Q: What is the target here, and which binder does the work start from?
Target, profilin: MSWQGYVDEQLVGTGNITAAVIIGAADGSTWATSKNWTLKGGEGAGIVALYKNPADSFAKGITAGGVKYMAIKADDRSIYGKKGATGIVVVKTTQCIIIGYYDETKQPGNAAVVCEKLGDYLIENGY
Starting antibody Fv, HC then LC: VH: EVQLVESGGGLVQPKGSLKLSCAASGFTFTHEIMNWVRQAPGKGLEWVARITLKSNNYVTYYADSVKDRFTISRDDSQSMLYLQMNNLKTEDTAMYYCVRMFFDYWGQGTSVTVSS VL: DIQMTQSPASLSASVGETVTITCRASGNLKKNLAWFQQKQGKSPQLLVYNANKLGDGVPSRFSGSGSGTQYSLKINSLQPEDFGSYYCQHNSAKSSTFGGGTKLEIK

In silico complex, binder last:
Amino acid sequence: MSWQGYVDEQLVGTGNITAAVIIGAADGSTWATSKNWTLKGGEGAGIVALYKNPADSFAKGITAGGVKYMAIKADDRSIYGKKGATGIVVVKTTQCIIIGYYDETKQPGNAAVVCEKLGDYLIENGY
Amino acid sequence: EVQLVESGGGLVQPKGSLKLSCAASGFTFTHEIMNWVRQAPGKGLEWVARITLKSNNYVTYYADSVKDRFTISRDDSQSMLYLQMNNLKTEDTAMYYCVRMFFDYWGQGTSVTVSS
Amino acid sequence: DIQMTQSPASLSASVGETVTITCRASGNLKKNLAWFQQKQGKSPQLLVYNANKLGDGVPSRFSGSGSGTQYSLKINSLQPEDFGSYYCQHNSAKSSTFGGGTKLEIK
């Protein structure tokens, strides 16, 4: 399955994620992105930089798609952000970072499970 | 359309050396962990070697059967995968396949025969 | 060091029959198991990944199942083009392991 297939089928196609992107963990470049949502210039690199000290997310927030989310969880693997009823799930693997956006129609816990499961699968296969 | 094209196979004597190449197209090569898999005549599939991404310093892994004799490498600027095979043995005789991670696309293979 | 035992080693069946091929592992694969088809003289082709997900363009008569240490590939309503060899495969970050293969012959 292509990287676009992971975004479209394994993330958005579950019905638990509104939009998604996968970026490279080294430089934040986009590997694949869903339709009608993507990172703005510099946001990928900014997310990569948060992983240098994930706790900084609580002070800086997580900016994706032009929106700043307030961090509610941040560790070496996962950073979760919220803005009202919407939010973002960020899961880092060895080679890439999964970013799932959910709108007010989704359950945040379900969105997190979907992103974390894909993260586990990628890590187990060397990504 | 994803394409992987192996080359460099041939007939070689035991203890000899051979370098295989794989030209990749139709996908972003720098985003893919790459593998070599071989199949001896009439036998099953055997994973041989793996090379990771630049972001993981191109760390490599090998099957025990080829460790210290084979070297996998890649040239991201040319979208090329390589397998340097040294000190070849008759049991290295096989069809060698270039394959990207998750094994969804395979090349057609290049044949290596190690015989005196 | 996961070891994979695939059975049966060979199988003969008629067009229209249903066949099942089994793969057993020495440890928990966490559904990181794939199935491949290889026709004579051709490269392997992915059929199933992640234990039960079909590859692109794979007919729905193929299905994968299993968890833990035991996995199966089922082929419903066998067709003449299904002749060939089948392999299970497990990946880890550092290595890959293939099962020994099953040769499927059509009567």

A: The target is profilin, a small protein best known for binding actin. The binder is an antibody variable fragment, with residues numbered sequentially along each chain. Every structure and every verdict on binding here comes from computation, and nothing is measured at the bench.

Q: Where on profilin does the antibody sit?

A: On a surface built mainly from two helices. One brings Trp3, Tyr6, Glu9 and Gln10, the other Lys117, Leu118, Tyr121 and Glu124. Trp31 sits beside them on a strand, and loops add Met1, Gln95, Gly126 and Tyr127. In the starting model, HC covers the aromatic residues and the Gly126-Tyr127 end, while LC lies over Met1, Tyr121 and Glu124.

Q: Quick sanity check on HC p.Glu32Ile in CDR-H1 with p.Met101Val and p.Asp104Ile in CDR-H3: gain, loss, or wash?

A: Loss, and a large one by prediction, so the start remains the running best. HC Glu32 hydrogen-bonds to profilin's Trp3 and Tyr127, and HC Asp104 to the backbone of Met1; both isoleucines make only slight contact there. HC Val101 keeps Tyr127 but loses Asn125. The likely reason is that isoleucine's side chain cannot hydrogen-bond, though the three mutations can't be separated.

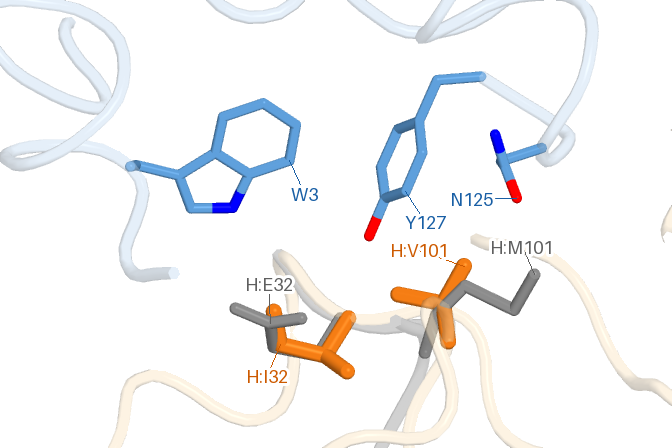
Close-up of HC p.Glu32Ile and p.Met101Val, old side chains in gray and new ones in orange, with profilin's Trp3, Asn125 and Tyr127 in blue. The close-ups each come from a single predicted structure, whose polar contacts are dashed; the text goes by what most predictions agree on, which may be fewer bonds.

Q: Does HC p.Thr52Asn, in CDR-H2, undermine what the running best already does well against profilin?

A: No, it builds on it: the predicted binding is plainly better, and this mutant becomes the running best. HC Thr52 has no steady contact with profilin. Asn52 hydrogen-bonds to the backbone of Gly126, and that added polar contact probably accounts for the gain, since nothing else is mutated.

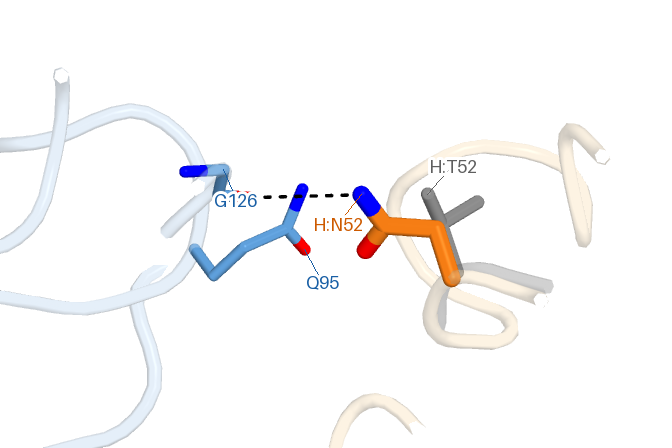
Close-up of HC p.Thr52Asn with profilin's Gln95 and Gly126.

Q: Is the mutant with HC p.Ile33Met in CDR-H1 and p.Phe102Lys in CDR-H3 a predicted improvement over the running best?

A: No, it's a large step backward in the predictions, and the running best stays. HC Met33 keeps all of Ile33's contacts with Gly126 and Tyr127. HC Phe102 is the bigger change: it packs against profilin's Tyr6, Tyr121, Leu122, Asn125 and Tyr127, whereas Lys102 turns up against Met1 and Ser2. The hydrogen bonds from HC Asn52, HC Asp104 and LC Tyr49 vanish too. A charged side chain is probably a poor substitute in so aromatic a patch.

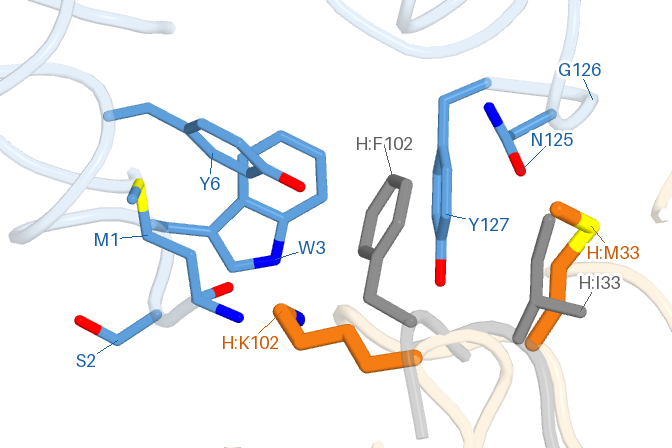
Close-up of HC p.Ile33Met and p.Phe102Lys with profilin residues including Met1, Ser2, Tyr6 and Tyr127.

Q: Would HC p.Phe102Leu, on its own, outcompete the running best for profilin?

A: No, plausibly it would lose; the predicted drop is plain, and the mutation is not kept. HC Leu102 still packs on Tyr6, Tyr121, Asn125 and Tyr127 but gives up Leu122. LC Asn91 gains a hydrogen bond to Asn125, while HC Asn52 loses its bond to Gly126. Leucine is nonpolar but smaller than phenylalanine, which may explain part of the loss.

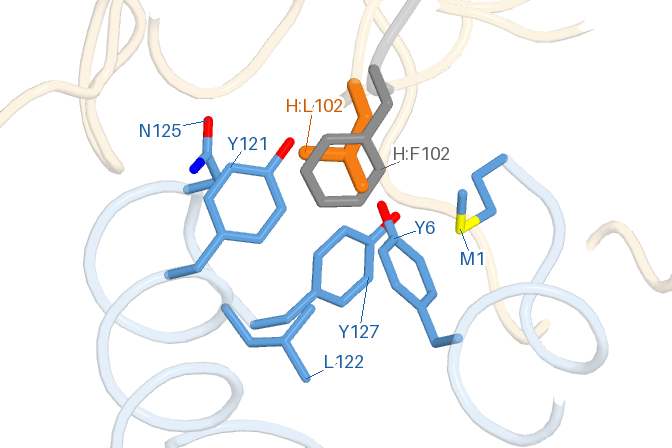
Close-up of HC p.Phe102Leu with profilin residues including Tyr6, Tyr121, Leu122 and Tyr127.

Q: Quick sanity check on LC p.Asn91Ser, in CDR-L3: gain, loss, or wash?

A: Wash, as modelled, so the running best is unchanged. LC Asn91 only grazes profilin's Glu124 and Asn125, and Ser91 does the same. One small polar side chain replaces another with little at stake.

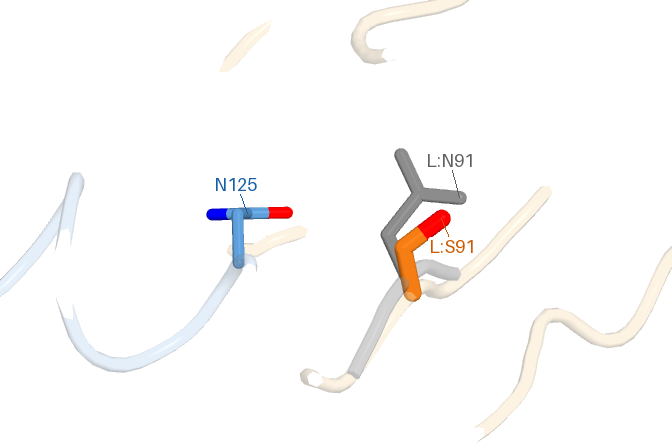
Close-up of LC p.Asn91Ser with profilin's Asn125.

Q: Does HC p.Leu53Val, in CDR-H2, undermine what the running best already does well?

A: Yes, it undermines it badly, according to the predictions, and the mutation is dropped. HC Leu53 packs on profilin's Trp31 and Gln95; Val53 holds on to Gln95 but loses Trp31. Valine is the shorter side chain, so it probably covers too little of the tryptophan.

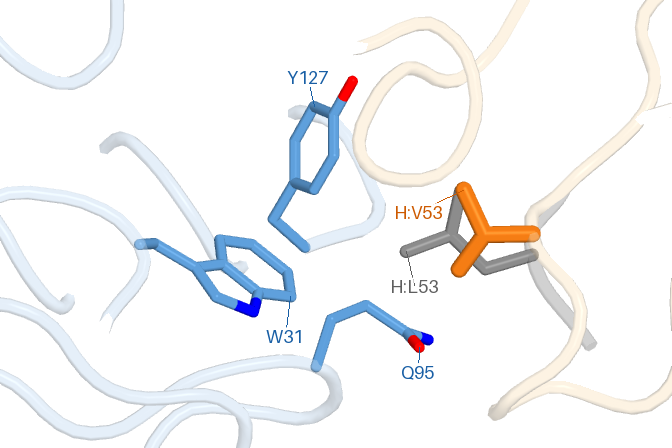
Close-up of HC p.Leu53Val with profilin's Trp31, Gln95 and Tyr127.

Q: Is HC p.His31Phe, in CDR-H1, a predicted improvement over the running best?

A: No, it's on par, and the running best stands. HC His31 packs on profilin's Trp31, hydrogen-bonds to it, and makes a backbone hydrogen bond to Trp3. Phe31 loses only the bond to Trp31. Another aromatic ring against the tryptophan seems to make up for that.

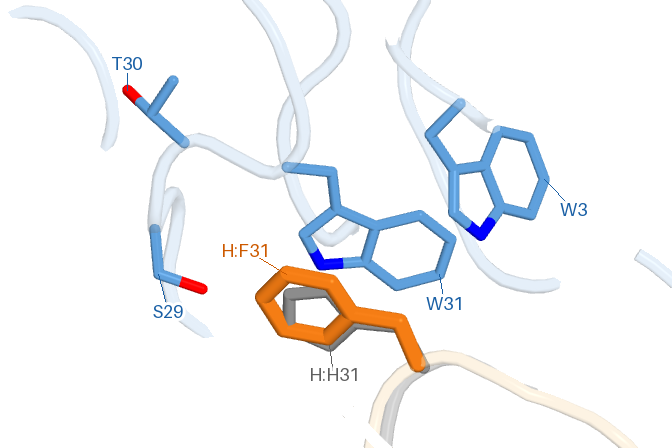
Close-up of HC p.His31Phe with profilin residues including Trp3 and Trp31.

Q: Would LC p.Lys31Ser in CDR-L1, with p.Asn52Asp and p.Lys53Leu in CDR-L2, outcompete the running best?

A: Plausibly not; the two look evenly matched in the predictions, and the running best is kept. LC positions 31 and 52 have no steady contact with profilin before or after. LC Lys53 packs on Gln10 and hydrogen-bonds to it, and Leu53 hardly reaches it. HC Asn52 also loses its bond to Gly126. The contacts alone don't explain why these losses cost so little.

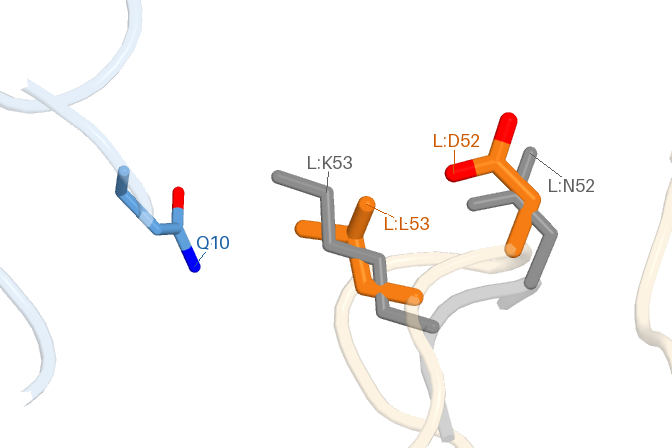
Close-up of LC p.Asn52Asp and p.Lys53Leu with profilin's Gln10.

Q: Quick sanity check on HC p.Asn52Tyr with LC p.Asn50Gly, both in second CDR loops: gain, loss, or wash?

A: Loss, a plain one by prediction, so neither mutation is carried forward. HC Tyr52 packs on Gly126 but no longer hydrogen-bonds to its backbone. LC Asn50 packs on profilin's Tyr121, and glycine, with no side chain, barely meets it. HC Asn56 picks up a bond to Gln95 as HC Ser55 loses one, and LC Asn91 gains one to Asn125. Less cover over Tyr121 may contribute, but the mutant doesn't show which mutation matters more.

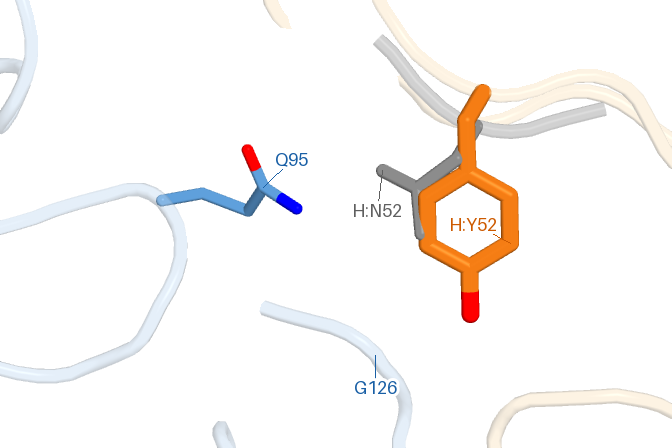
Close-up of HC p.Asn52Tyr with profilin's Gln95 and Gly126.

Q: Does LC p.Ala93Val, in CDR-L3, undermine what the running best already does well?

A: No, it keeps pace in the predictions, without replacing the running best. LC Ala93 pairs backbone to backbone with profilin's Glu124. Val93 loses that hydrogen bond and packs on Gly126 instead. LC Asn91 gains a bond to Asn125, and HC Asn52 loses its bond to Gly126. Gains and losses appear to offset each other.

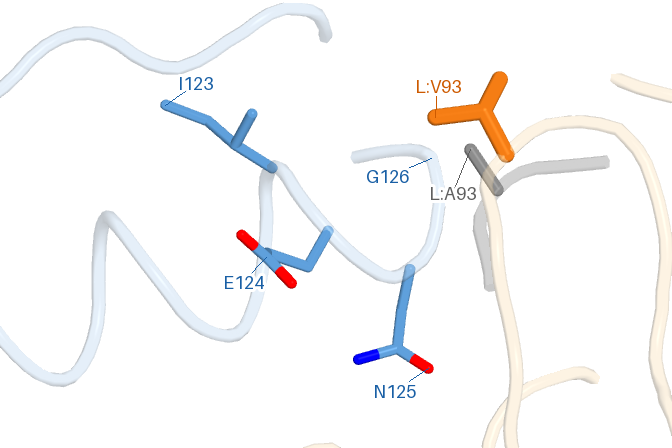
Close-up of LC p.Ala93Val with profilin's Ile123, Glu124, Asn125 and Gly126.

Q: Is the mutant with HC p.Ser55Asn in CDR-H2 and p.Met101Gly and p.Phe102Leu in CDR-H3 a predicted improvement over the running best?

A: Yes, a plain improvement as computed, and it becomes the running best. HC Ser55 hydrogen-bonds to Gln95; Asn55 packs on Ala26 instead. HC Gly101 gives up Met101's packing on Asn125 and nearly all of it on Tyr127. HC Leu102 keeps Phe102's partners except Leu122, and LC Asn91 gains a bond to Asn125. Since p.Phe102Leu alone is predicted to lose, the benefit depends on its companions, but the contacts don't show which.

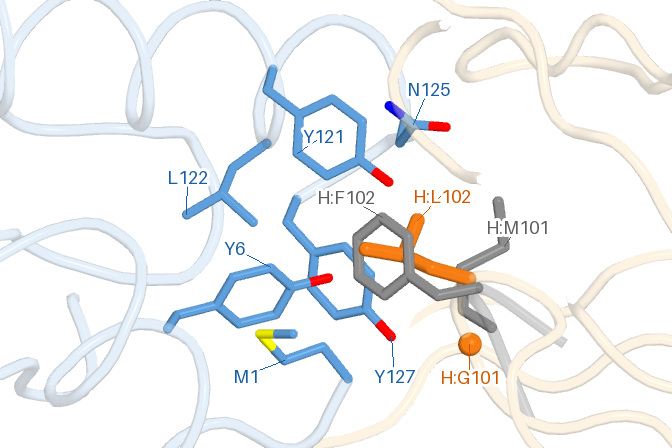
Close-up of HC p.Met101Gly and p.Phe102Leu with profilin residues including Tyr6, Tyr121, Asn125 and Tyr127.

Q: Would HC p.Leu53Phe in CDR-H2 with p.Leu102Ile in CDR-H3 outcompete the running best?

A: No, plausibly it would lose, by a plain predicted margin, and the running best holds. HC Phe53 keeps Trp31 and Gln95 and adds Tyr127. HC Ile102, however, packs only on Asn125, where Leu102 also covers Tyr6, Tyr121 and Tyr127. HC Glu32 loses its bond to Trp3, and HC Asn52 its bond to Gly126. HC Asn55 trades its packing on Ala26 for a bond to the backbone of Gln95. The lost aromatic contacts at 102 are a likely factor, though two mutations share the result.

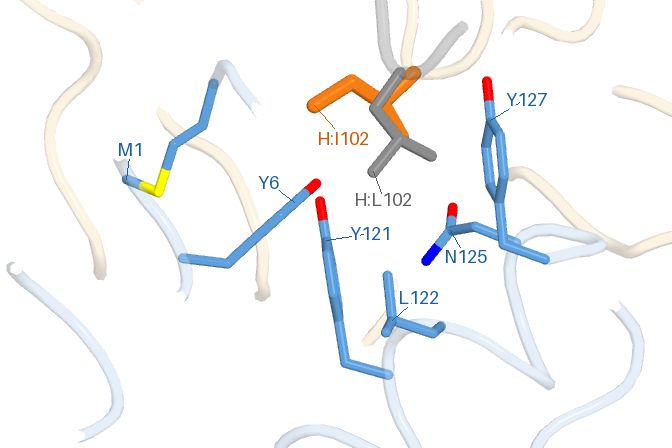
Close-up of HC p.Leu102Ile with profilin residues including Tyr6, Tyr121, Asn125 and Tyr127.

Q: Quick sanity check on LC p.Asn50Trp in CDR-L2 with p.Ser92Asn in CDR-L3: gain, loss, or wash?

A: Gain, a plain one in the predictions, and this mutant is the new running best. LC Asn50 packs on Tyr121 alone; Trp50 spreads over Lys117, Leu118 and Tyr121. LC position 92 touches Glu124 and Asn125 only lightly either way. LC Asn32 gains a bond to Glu124, HC Asp104 one to the backbone of Ser2, and LC Tyr49 packs on Gln10. The large aromatic side chain is the likelier source of the gain, but the mutations aren't tested apart.

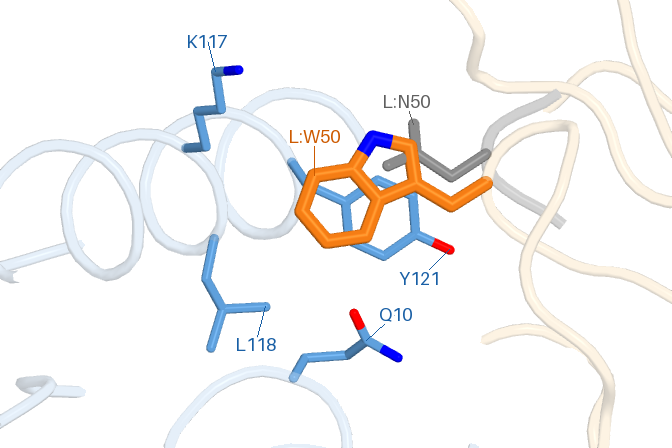
Close-up of LC p.Asn50Trp with profilin's Gln10, Lys117, Leu118 and Tyr121.

Q: Does combining HC p.Leu53Ile, HC p.Leu102Lys and LC p.Leu54Ile undermine what the running best already does well?

A: Yes, it plainly undermines it, by prediction, and none of the three is kept. HC Ile53 still packs on Trp31 and Gln95, and LC position 54 barely meets Met1 either way. HC Leu102 packs on Tyr121, Asn125 and Tyr127; Lys102 keeps Tyr127 but otherwise shifts to Met1, Ser2 and Tyr6. HC Asn52 and Asn55 lose their bonds to the backbones of Gly126 and Thr94. Lysine's charge again looks ill suited to this patch, although the mutations come together.

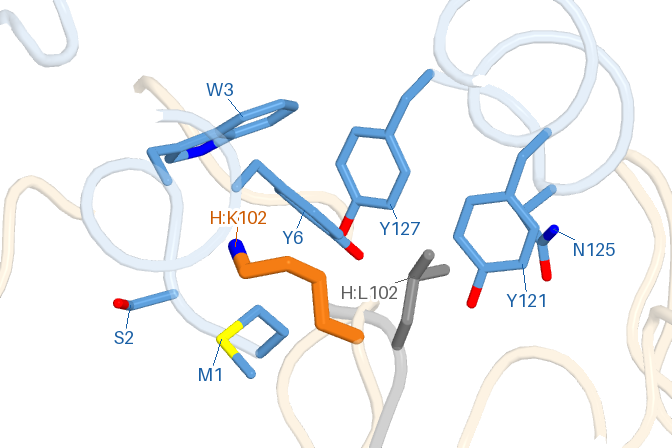
Close-up of HC p.Leu102Lys with profilin residues including Met1, Ser2, Tyr6, Tyr121 and Tyr127.

Q: Is the mutant with HC p.Glu32Leu in CDR-H1, HC p.Gly101Trp in CDR-H3 and LC p.Asn91Thr in CDR-L3 a predicted improvement over the running best?

A: No, it's a large step backward as modelled, and the running best stays. HC Trp101 gains packing on Trp3, Tyr6 and Tyr127. Against that, HC Leu32 loses Glu32's hydrogen bonds to Trp3 and Tyr127, and LC Thr91 loses Asn91's bond to Asn125. HC Leu102 comes off Tyr127, and the bonds from HC Asp104 to Ser2 and LC Asn32 to Glu124 go as well. Lost polar contacts probably outweigh the new aromatic packing, but no single mutation can be blamed.

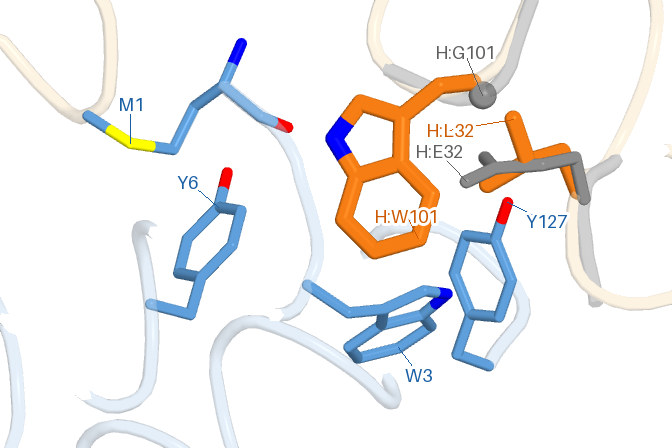
Close-up of HC p.Glu32Leu and p.Gly101Trp with profilin's Met1, Trp3, Tyr6 and Tyr127.

Q: Would HC p.Leu53Phe, now on its own, outcompete the running best for profilin?

A: No, plausibly it would lose; the predicted drop is plain, and leucine stays. HC Phe53 packs on Trp31 and Gln95 and adds Tyr127, HC Leu102 gains Tyr6, and HC Asn55 bonds to the backbone of Gln95. In exchange, HC His31 loses its backbone bond to Trp3, HC Asn52 its bond to Gly126, and HC Asn55 its packing on Ala26. The bulkier ring may disturb its neighbors.

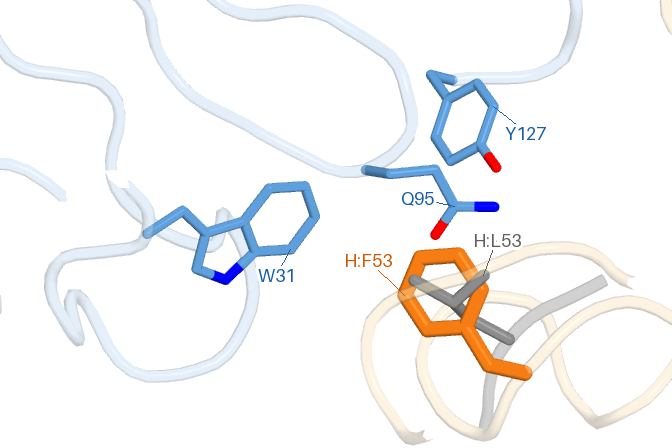
Close-up of HC p.Leu53Phe with profilin's Trp31, Gln95 and Tyr127.

Q: Which design stands at the end?

A: The mutant that brings in LC Trp50 and Asn92, on top of HC Asn52, Asn55, Gly101 and Leu102. It is predicted to bind far better than the start, and its modelled interface is confident.
Final design, HC then LC: VH: EVQLVESGGGLVQPKGSLKLSCAASGFTFTHEIMNWVRQAPGKGLEWVARINLKNNNYVTYYADSVKDRFTISRDDSQSMLYLQMNNLKTEDTAMYYCVRGLFDYWGQGTSVTVSS VL: DIQMTQSPASLSASVGETVTITCRASGNLKKNLAWFQQKQGKSPQLLVYWANKLGDGVPSRFSGSGSGTQYSLKINSLQPEDFGSYYCQHNNAKSSTFGGGTKLEIK

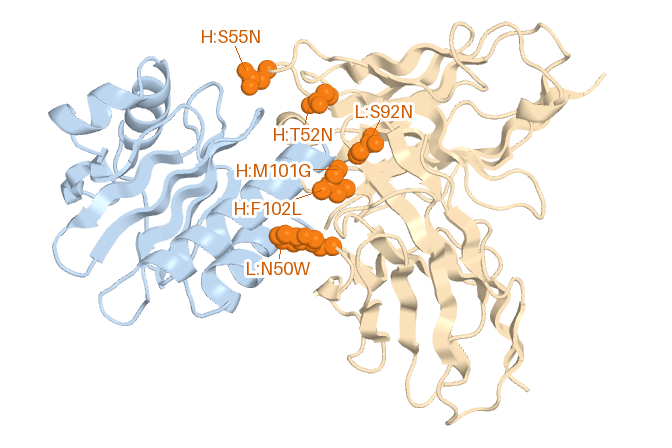
The whole final complex, with profilin in pale blue, the binder in pale orange, and side chains that differ from the start as orange spheres.

Q: So what does this site on profilin want from a binder?

A: The predictions favor a nonpolar side chain of the right size at HC 53, against Trp31 and Gln95. Leucine is best there: valine and phenylalanine each lose alone, and isoleucine loses in company. HC 102 also wants a nonpolar side chain, facing Tyr121, Asn125 and Tyr127. Phenylalanine and leucine each serve there, depending on the neighbors, while both lysine mutants and the isoleucine one lose, always alongside other mutations.

Polar side chains matter around that core. HC Asn52, reaching the Gly126 backbone, has the clearest support, as it gains alone. HC Glu32, bonded to Trp3 and Tyr127, is worth keeping: both mutants that make it nonpolar lose heavily, though each carries other mutations. HC Asp104 has similar but thinner support.

On LC, a broad aromatic side chain at 50 is favored over Lys117, Leu118 and Tyr121, with the caveat that Asn92 arrives with it. HC 31 accepts histidine or phenylalanine, and LC 91 and 93 tolerate the small changes tried singly. What to avoid is a charge at HC 102, a change of size at HC 53, and trading HC Glu32's hydrogen bonds for grease.